# Substitutions in a minibinder against an archaeal NUDIX hydrolase

The target is a NUDIX hydrolase from Candidatus Woesearchaeota archaeon.

Target sequence: MPPRSELPLRLNCEGYFLDQKGYILAQDSGKGYLLFPGGGIEPGEPAEKAILRETIEETGAVVTNLVFLGMLKVRWGPTWAKTEKQRQRYQHYQGDEMHFFTGTIVYFDTLQSEEDSWGGQKLMPLQEAITFLERQPHTPEEQAYRAAQLQYLKSLVKINGIWDVHKNP

Starting binder: MSEKIEEFYKSLPPEEREILEKAMKEPSEENFEKIFRVAKEYSPRYFIALLKYFIRKGLSDLVYKVIQKIFP

Computed backbone of the complex, before any changes:
Amino acid sequence: MPPRSELPLRLNCEGYFLDQKGYILAQDSGKGYLLFPGGGIEPGEPAEKAILRETIEETGAVVTNLVFLGMLKVRWGPTWAKTEKQRQRYQHYQGDEMHFFTGTIVYFDTLQSEEDSWGGQKLMPLQEAITFLERQPHTPEEQAYRAAQLQYLKSLVKINGIWDVHKNP
Amino acid sequence: MSEKIEEFYKSLPPEEREILEKAMKEPSEENFEKIFRVAKEYSPRYFIALLKYFIRKGLSDLVYKVIQKIFP
Repeated sequence: MPPRSELPLRLNCEGYFLDQKGYILAQDSGKGYLLFPGGGIEPGEPAEKAILRETIEETGAVVTNLVFLGMLKVRWGPTWAKTEKQRQRYQHYQGDEMHFFTGTIVYFDTLQSEEDSWGGQKLMPLQEAITFLERQPHTPEEQAYRAAQLQYLKSLVKINGIWDVHKNP
Repeated sequence: MSEKIEEFYKSLPPEEREILEKAMKEPSEENFEKIFRVAKEYSPRYFIALLKYFIRKGLSDLVYKVIQKIFP
């Protein structure tokens, strides 16, 4: 078995997308964490294309004005895997290379589609998502990832509403 | 996916069917803009299905170039 330090990082992406009302694409998982659009970056696929693909596939939302927020490398410890899928992934990767994005929702059908992997409500107020993340317990292994999520979401909070008056679509 | 696009196709009048056929056979900025505007006005369900289809075909660059024109 190869040493974990020689295993590659899994290329991954996640996005924080707002509508004009300040609602974010996010869903309460029912398991103590929020779901955001994202997933694996395919071989040869730029991260920008991956997040656009994952977002429309998971949520049916069309987003534009994509902005790269940052990248985080996370190495998984021996207790990271909780499911069989994660245990298989643990054997092939030493961790994630997370690429984070924001952007604007420009088209969104609120009707449920059986083809979307997210069921139920797909939008929540940004402040509700921030409050959820502030209350969320996490392991030390998760701290860098959860801190990044919270920091990025807080960076999207409008200051006095004046901030966006000149960015109206 | 292809089932929803077939449903969309069958719902269109002949001249708009030709627009869809041309976009499927000859992807281009012009052909995508024509059919995306038709689909967007016709049904959000068919529009999103069409975008997903072309993205899965590896045409995401062209798709989002046209999306920028439609949603400036």

Every structure and binding outcome here is a prediction from computer models of the complex, not a measurement.

1. With Lys4→Gln/Arg56→Met, the binder is predicted to grip the target far worse. Its Lys4, in helix 1, only grazes target Ser113 and Glu115, and its Arg56, in helix 4, grazes target Glu57. The candidate has no reliable placement. Losing positive charge near acidic residues may matter, but we cannot separate the substitutions.

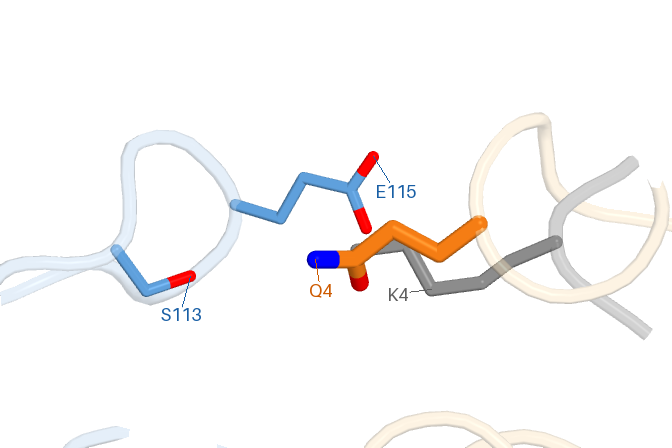
Lys4→Gln beside target Ser113 and Glu115, with the old side chain gray, the new one orange and target residues blue. The close-ups each come from a single predicted structure, whose polar contacts are dashed; the discussion ignores those that don't recur across predictions.

2. Lys52→Ile has essentially no effect on predicted binding. In helix 4, the lysine lies against target Ile56 and forms a salt bridge with target Asp116. Isoleucine touches both, plus Glu115, without the charge pairing. New hydrogen bonds from binder Ser2 and Arg56 to Glu115 may compensate. We keep the starting binder as the working design.

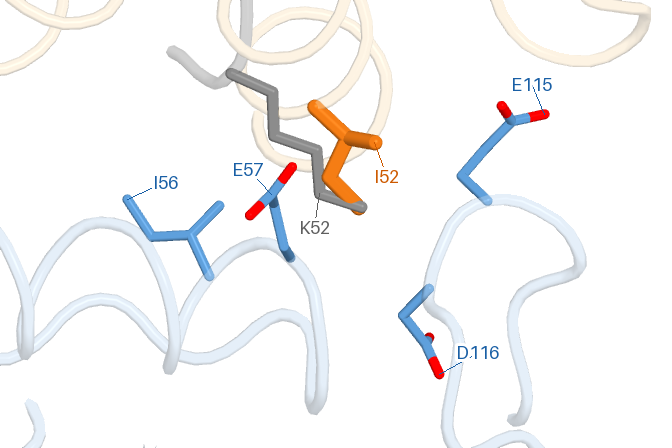
Lys52→Ile with target Ile56, Glu57, Glu115 and Asp116.

3. The modelled interface for Lys4→Glu/Ile48→Val is far worse than that of the working design. Binder Ile48, in helix 4, rests against target Ile56, Gly60 and Tyr107. Valine could underfill that space, and Glu4 could repel target Glu115, but the model finds no convincing arrangement in which to check either idea.

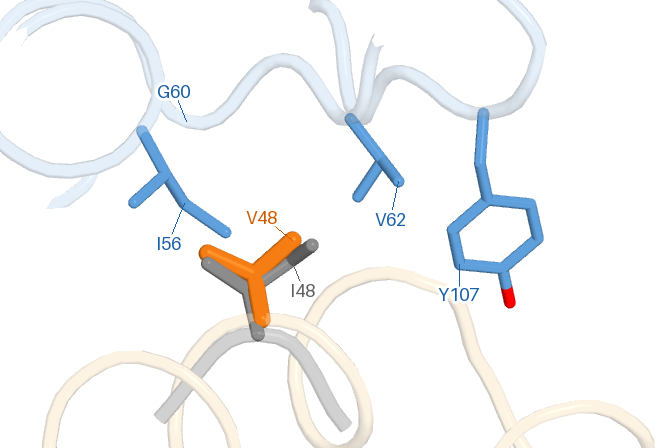
Ile48→Val with target Ile56, Gly60, Val62 and Tyr107.

4. Next is Tyr64→Trp/Phe71→Met, and expected affinity falls sharply. Binder Tyr64, in helix 5, meets target Leu52, while Phe71, in the closing loop, covers target Val106 and Tyr107. One ring grows and the other becomes a flexible chain. Either could spoil the fit, and the candidate cannot be placed with confidence.

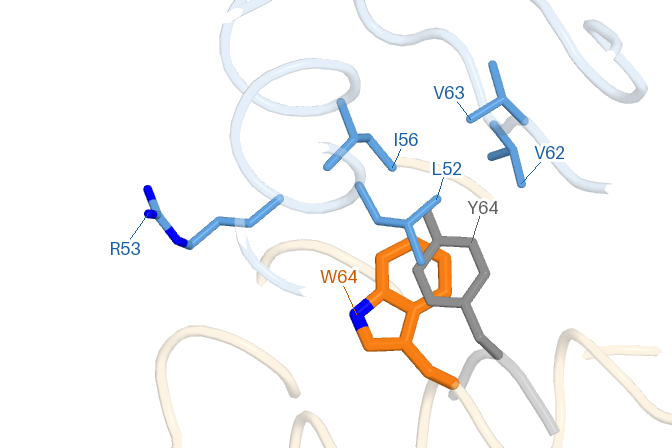
Tyr64→Trp with target Leu52, Arg53, Ile56, Val62 and Val63.

5. Predicted affinity for the Lys4→Leu variant goes down. Lysine's faint touch on target Ser113 and Glu115 gives way to no lasting contact. Elsewhere, binder Ile48 leaves target Ile56 and Tyr107, and binder Leu51 moves from Ile56 to Val62. This peripheral lysine may help position the hydrophobic face, so it stays.

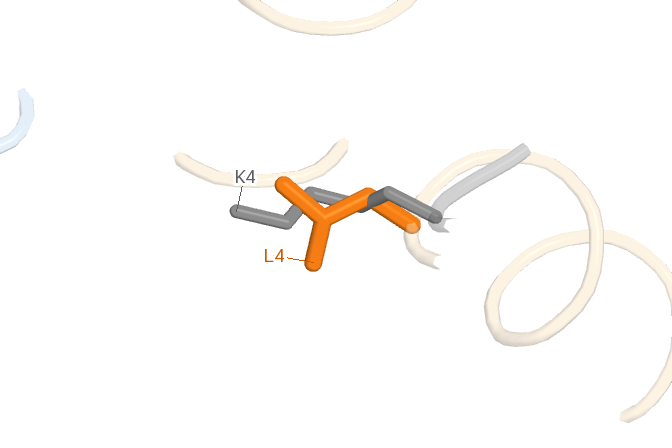
Lys4→Leu, with the old binder laid onto the new pose and no target residue close enough to draw.

6. When Ile48→Phe/Arg56→Leu enters the working design, computed binding is greatly weakened. A bulky ring replaces the isoleucine facing target Ile56, Gly60 and Tyr107, and the charge near target Glu57 disappears. Crowding and lost attraction are both plausible, but no trustworthy complex emerges.

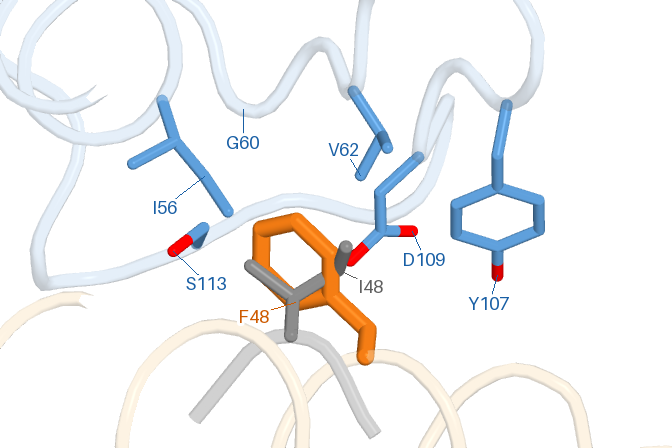
Ile48→Phe with target Ile56, Gly60, Val62, Tyr107, Asp109 and Ser113.

7. With Pro44→Ser/Ser60→Arg, the binder is predicted to grip the target better. In helix 4, Ser44 keeps proline's contacts with target Tyr107 and Asp109. In helix 5, Ser60 only brushes target Lys49, whereas arginine reaches target Glu42 and Glu45 and forms a salt bridge with the latter. Binder Tyr64 also gains a hydrogen bond to Glu45. Engaging this acidic loop may outweigh arginine's closeness to target Arg53 and the lost salt bridge between binder Asp61 and Lys49. We carry both substitutions forward, without yet crediting either.

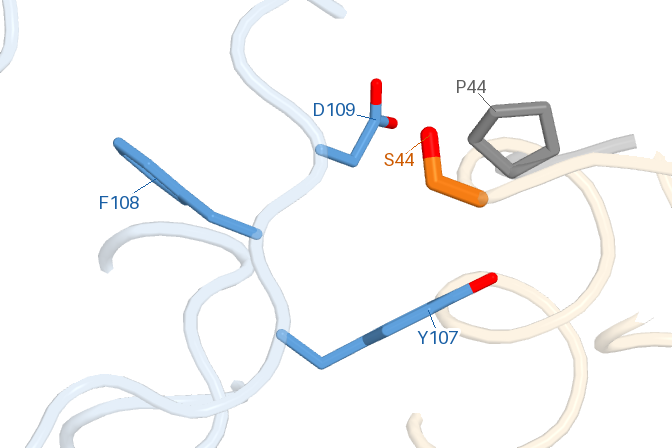
Pro44→Ser with target Tyr107, Phe108 and Asp109.

8. Introducing Ile48→Val/Ile67→Val severely impairs predicted binding. Binder Ile48 now sits against target Gly60, Tyr107 and Asp109, and Ile67, in helix 5, against target Leu52 and Val62. Each loses a carbon, which could loosen the packing, though the resulting complex is too uncertain to tell.

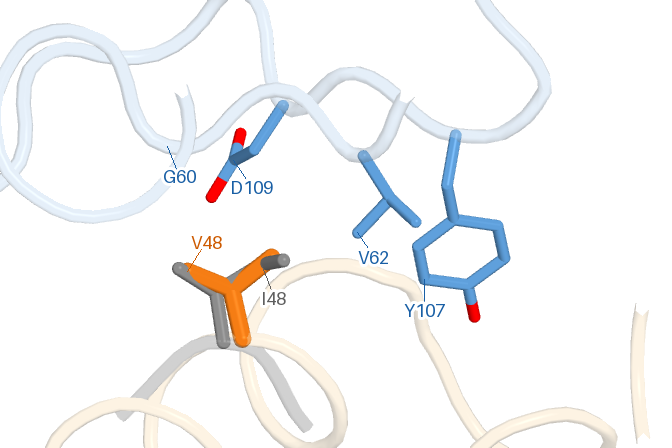
Ile48→Val with target Gly60, Val62, Tyr107 and Asp109.

9. The modelled interface for Arg60→Gly is much poorer than the working design's. Glycine retains none of arginine's hold on target Glu42 and Glu45, and binder Tyr64 loses its hydrogen bond to Glu45. The salt bridge from binder Asp61 to target Lys49 returns, evidently without making up the loss. This single substitution supports arginine's importance, although glycine may also destabilize the helix.

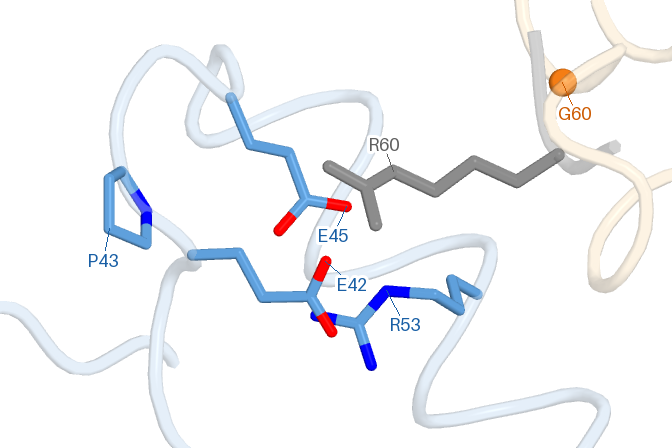
Arg60→Gly with target Glu42, Pro43, Glu45 and Arg53.

10. We come to Ile55→Leu, and expected affinity improves. Both side chains, in helix 4, lie against target Arg53 and Ile56. Binder Arg60 trades its salt bridge with target Glu45 for a hydrogen bond to the backbone of target Pro43. The contacts do not clearly explain the gain, but leucine branches farther from the backbone and may suit the helix and this surface better. Leu55 joins the working design.

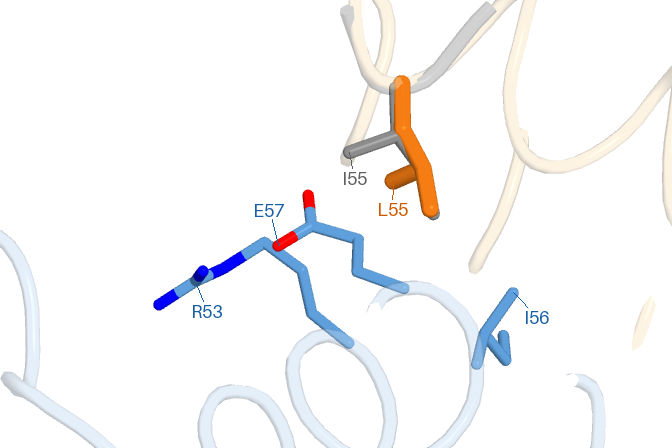
Ile55→Leu with target Arg53, Ile56 and Glu57.

11. Predicted affinity for the Ser44→Pro/Ile67→Val variant goes up. The restored proline touches target Tyr107 and Asp109, as serine does, and valine keeps isoleucine's contacts with target Leu52 and Val62. Unchanged partners leave the gain unexplained, and neither substitution is isolated. Both go forward. Since Val67 is tolerated here, Val48 becomes the likelier source of candidate 8's loss.

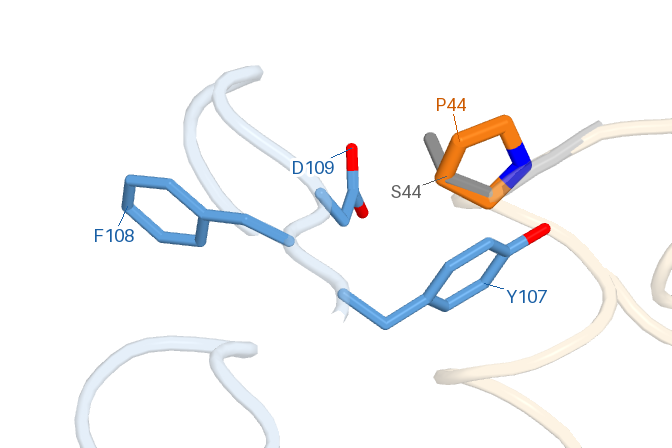
Ser44→Pro with target Tyr107, Phe108 and Asp109.

12. When Phe8→Leu/Arg60→Ser is introduced, computed binding is greatly weakened. Position 8, in helix 1, has no persistent target contact with either residue. Arg60 by now forms salt bridges with target Glu42 and Glu45 and a hydrogen bond to the Pro43 backbone. Serine loses all of these, and binder Tyr64 again releases Glu45. That echoes the glycine result, though Leu8 could also affect the binder's fold.

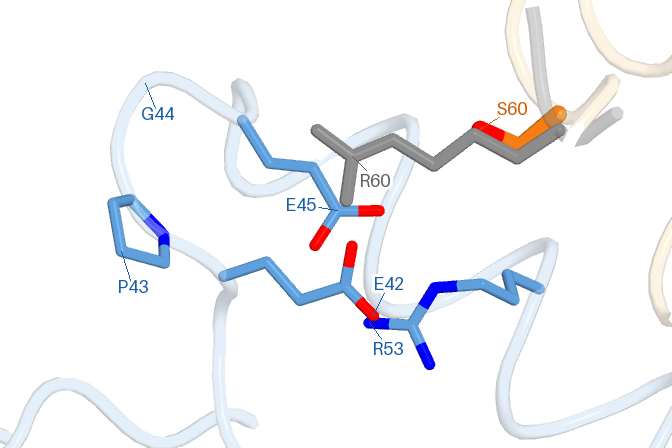
Arg60→Ser with target Glu42, Pro43, Gly44, Glu45 and Arg53.

13. With Phe47→Leu, the binder is predicted to grip the target worse. This helix 4 position touches target Tyr107 either way, but binder Val67 loses target Leu52 and Val62. A broad aromatic ring may fit the tyrosine better and help keep the neighboring helix seated. Phe47 stays.

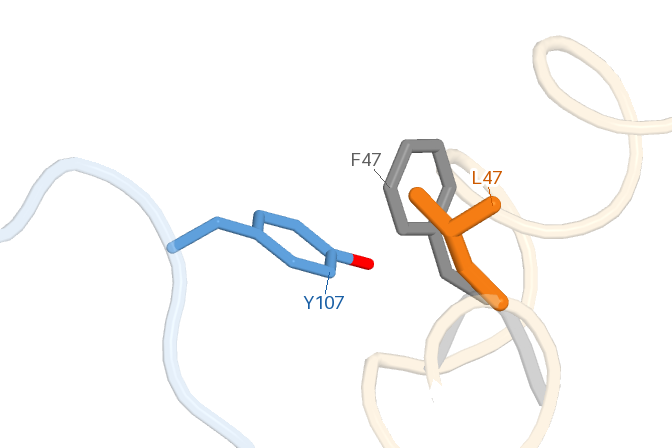
Phe47→Leu with target Tyr107.

14. Introducing Ser43→Asp/Tyr64→Asn strongly impairs predicted binding. Binder Ser43, in the loop before helix 4, skims target Tyr107, while Tyr64 hydrogen-bonds to target Glu45 and leans on target Lys49. Asparagine is probably too short to do both, and aspartate adds negative charge to an acidic neighborhood. The model settles on no dependable complex, so both explanations remain tentative.

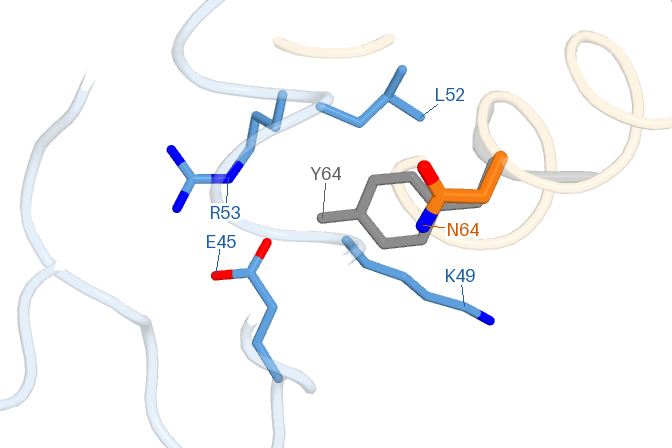
Tyr64→Asn with target Glu45, Lys49, Leu52 and Arg53.

15. The modelled interface for Ile48→Phe/Leu55→Ile is far worse than the working design's. Phe48 keeps target Gly60 and Asp109 and adds Ile56, Val62 and Tyr107, but the binder shifts. Leu55's contacts with target Arg53, Ile56 and Glu57 shrink to a light touch from isoleucine on Glu57. Binder Lys52 loses Ile56 and Glu57, and binder Arg60 loses its bond to target Pro43. The larger ring may gain contacts at its neighbors' expense, although reversing the favorable Leu55 substitution could contribute too.

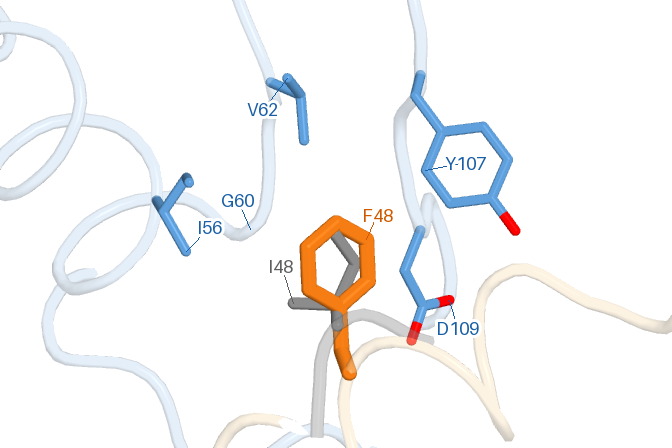
Ile48→Phe with target Ile56, Gly60, Val62, Tyr107 and Asp109.

16. Now Arg56→Ile, and expected affinity drops steeply. Neither residue holds a consistent target contact, yet binder Ile48 loses target Asp109 and binder Val67 loses target Val62. Direct contacts cannot explain this. Arginine may provide longer-range attraction to the acidic surface, which would also fit the paired losses with methionine and leucine here. We keep Arg56.

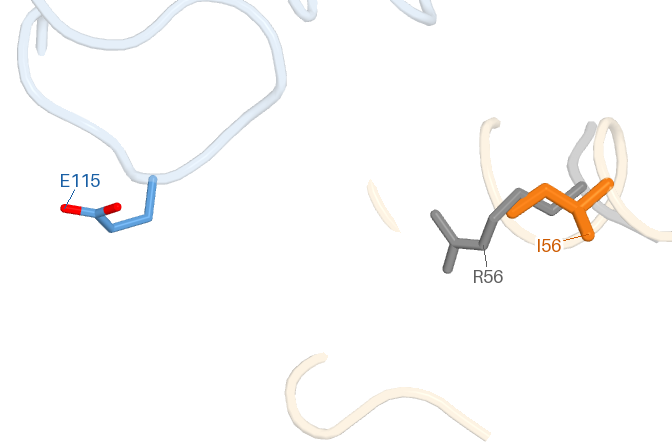
Arg56→Ile with target Glu115.

The best design overall is candidate 11, which differs from the start by Ile55→Leu/Ser60→Arg/Ile67→Val. It is predicted to bind far better than the starting binder, with a confidently modelled interface.

Final binder: MSEKIEEFYKSLPPEEREILEKAMKEPSEENFEKIFRVAKEYSPRYFIALLKYFLRKGLRDLVYKVVQKIFP

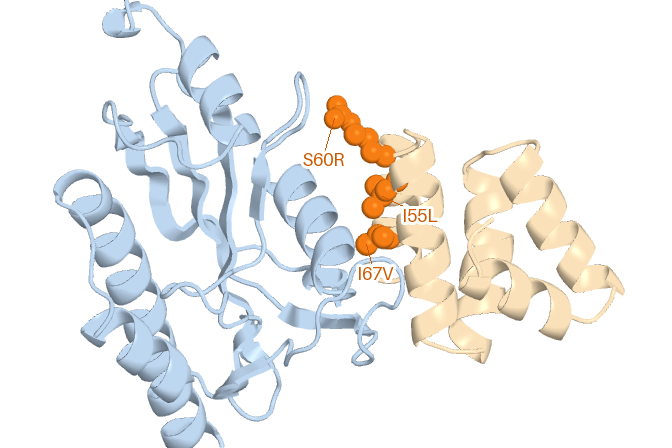
The final complex, with the target pale blue, the binder pale orange and side chains that differ from the start as orange spheres.

What does this target want? The predictions favor a closely fitted, largely hydrophobic face on binder helices 4 and 5. Binder Lys40, Pro44, Phe47 and Phe71 gather around target Tyr107, with an aromatic ring preferred to leucine at 47. Binder Leu51, Lys52 and Leu55 cover target Ile56, with leucine preferred to isoleucine at 55, while Val67 suffices against target Leu52 and Val62. Isoleucine is the safest choice at binder position 48, beside target Gly60 and Asp109: every candidate with valine or phenylalanine there fares much worse, though always with another substitution present.

Beside that face, the predictions favor a long, positive side chain at binder position 60 to engage target Glu42, Pro43 and Glu45, with binder Tyr64 also hydrogen-bonding to Glu45. They argue against shortening position 60 and, less directly, against replacing Tyr64. They also disfavor swapping binder Lys4 or Arg56 for hydrophobic residues, even though neither makes much direct contact.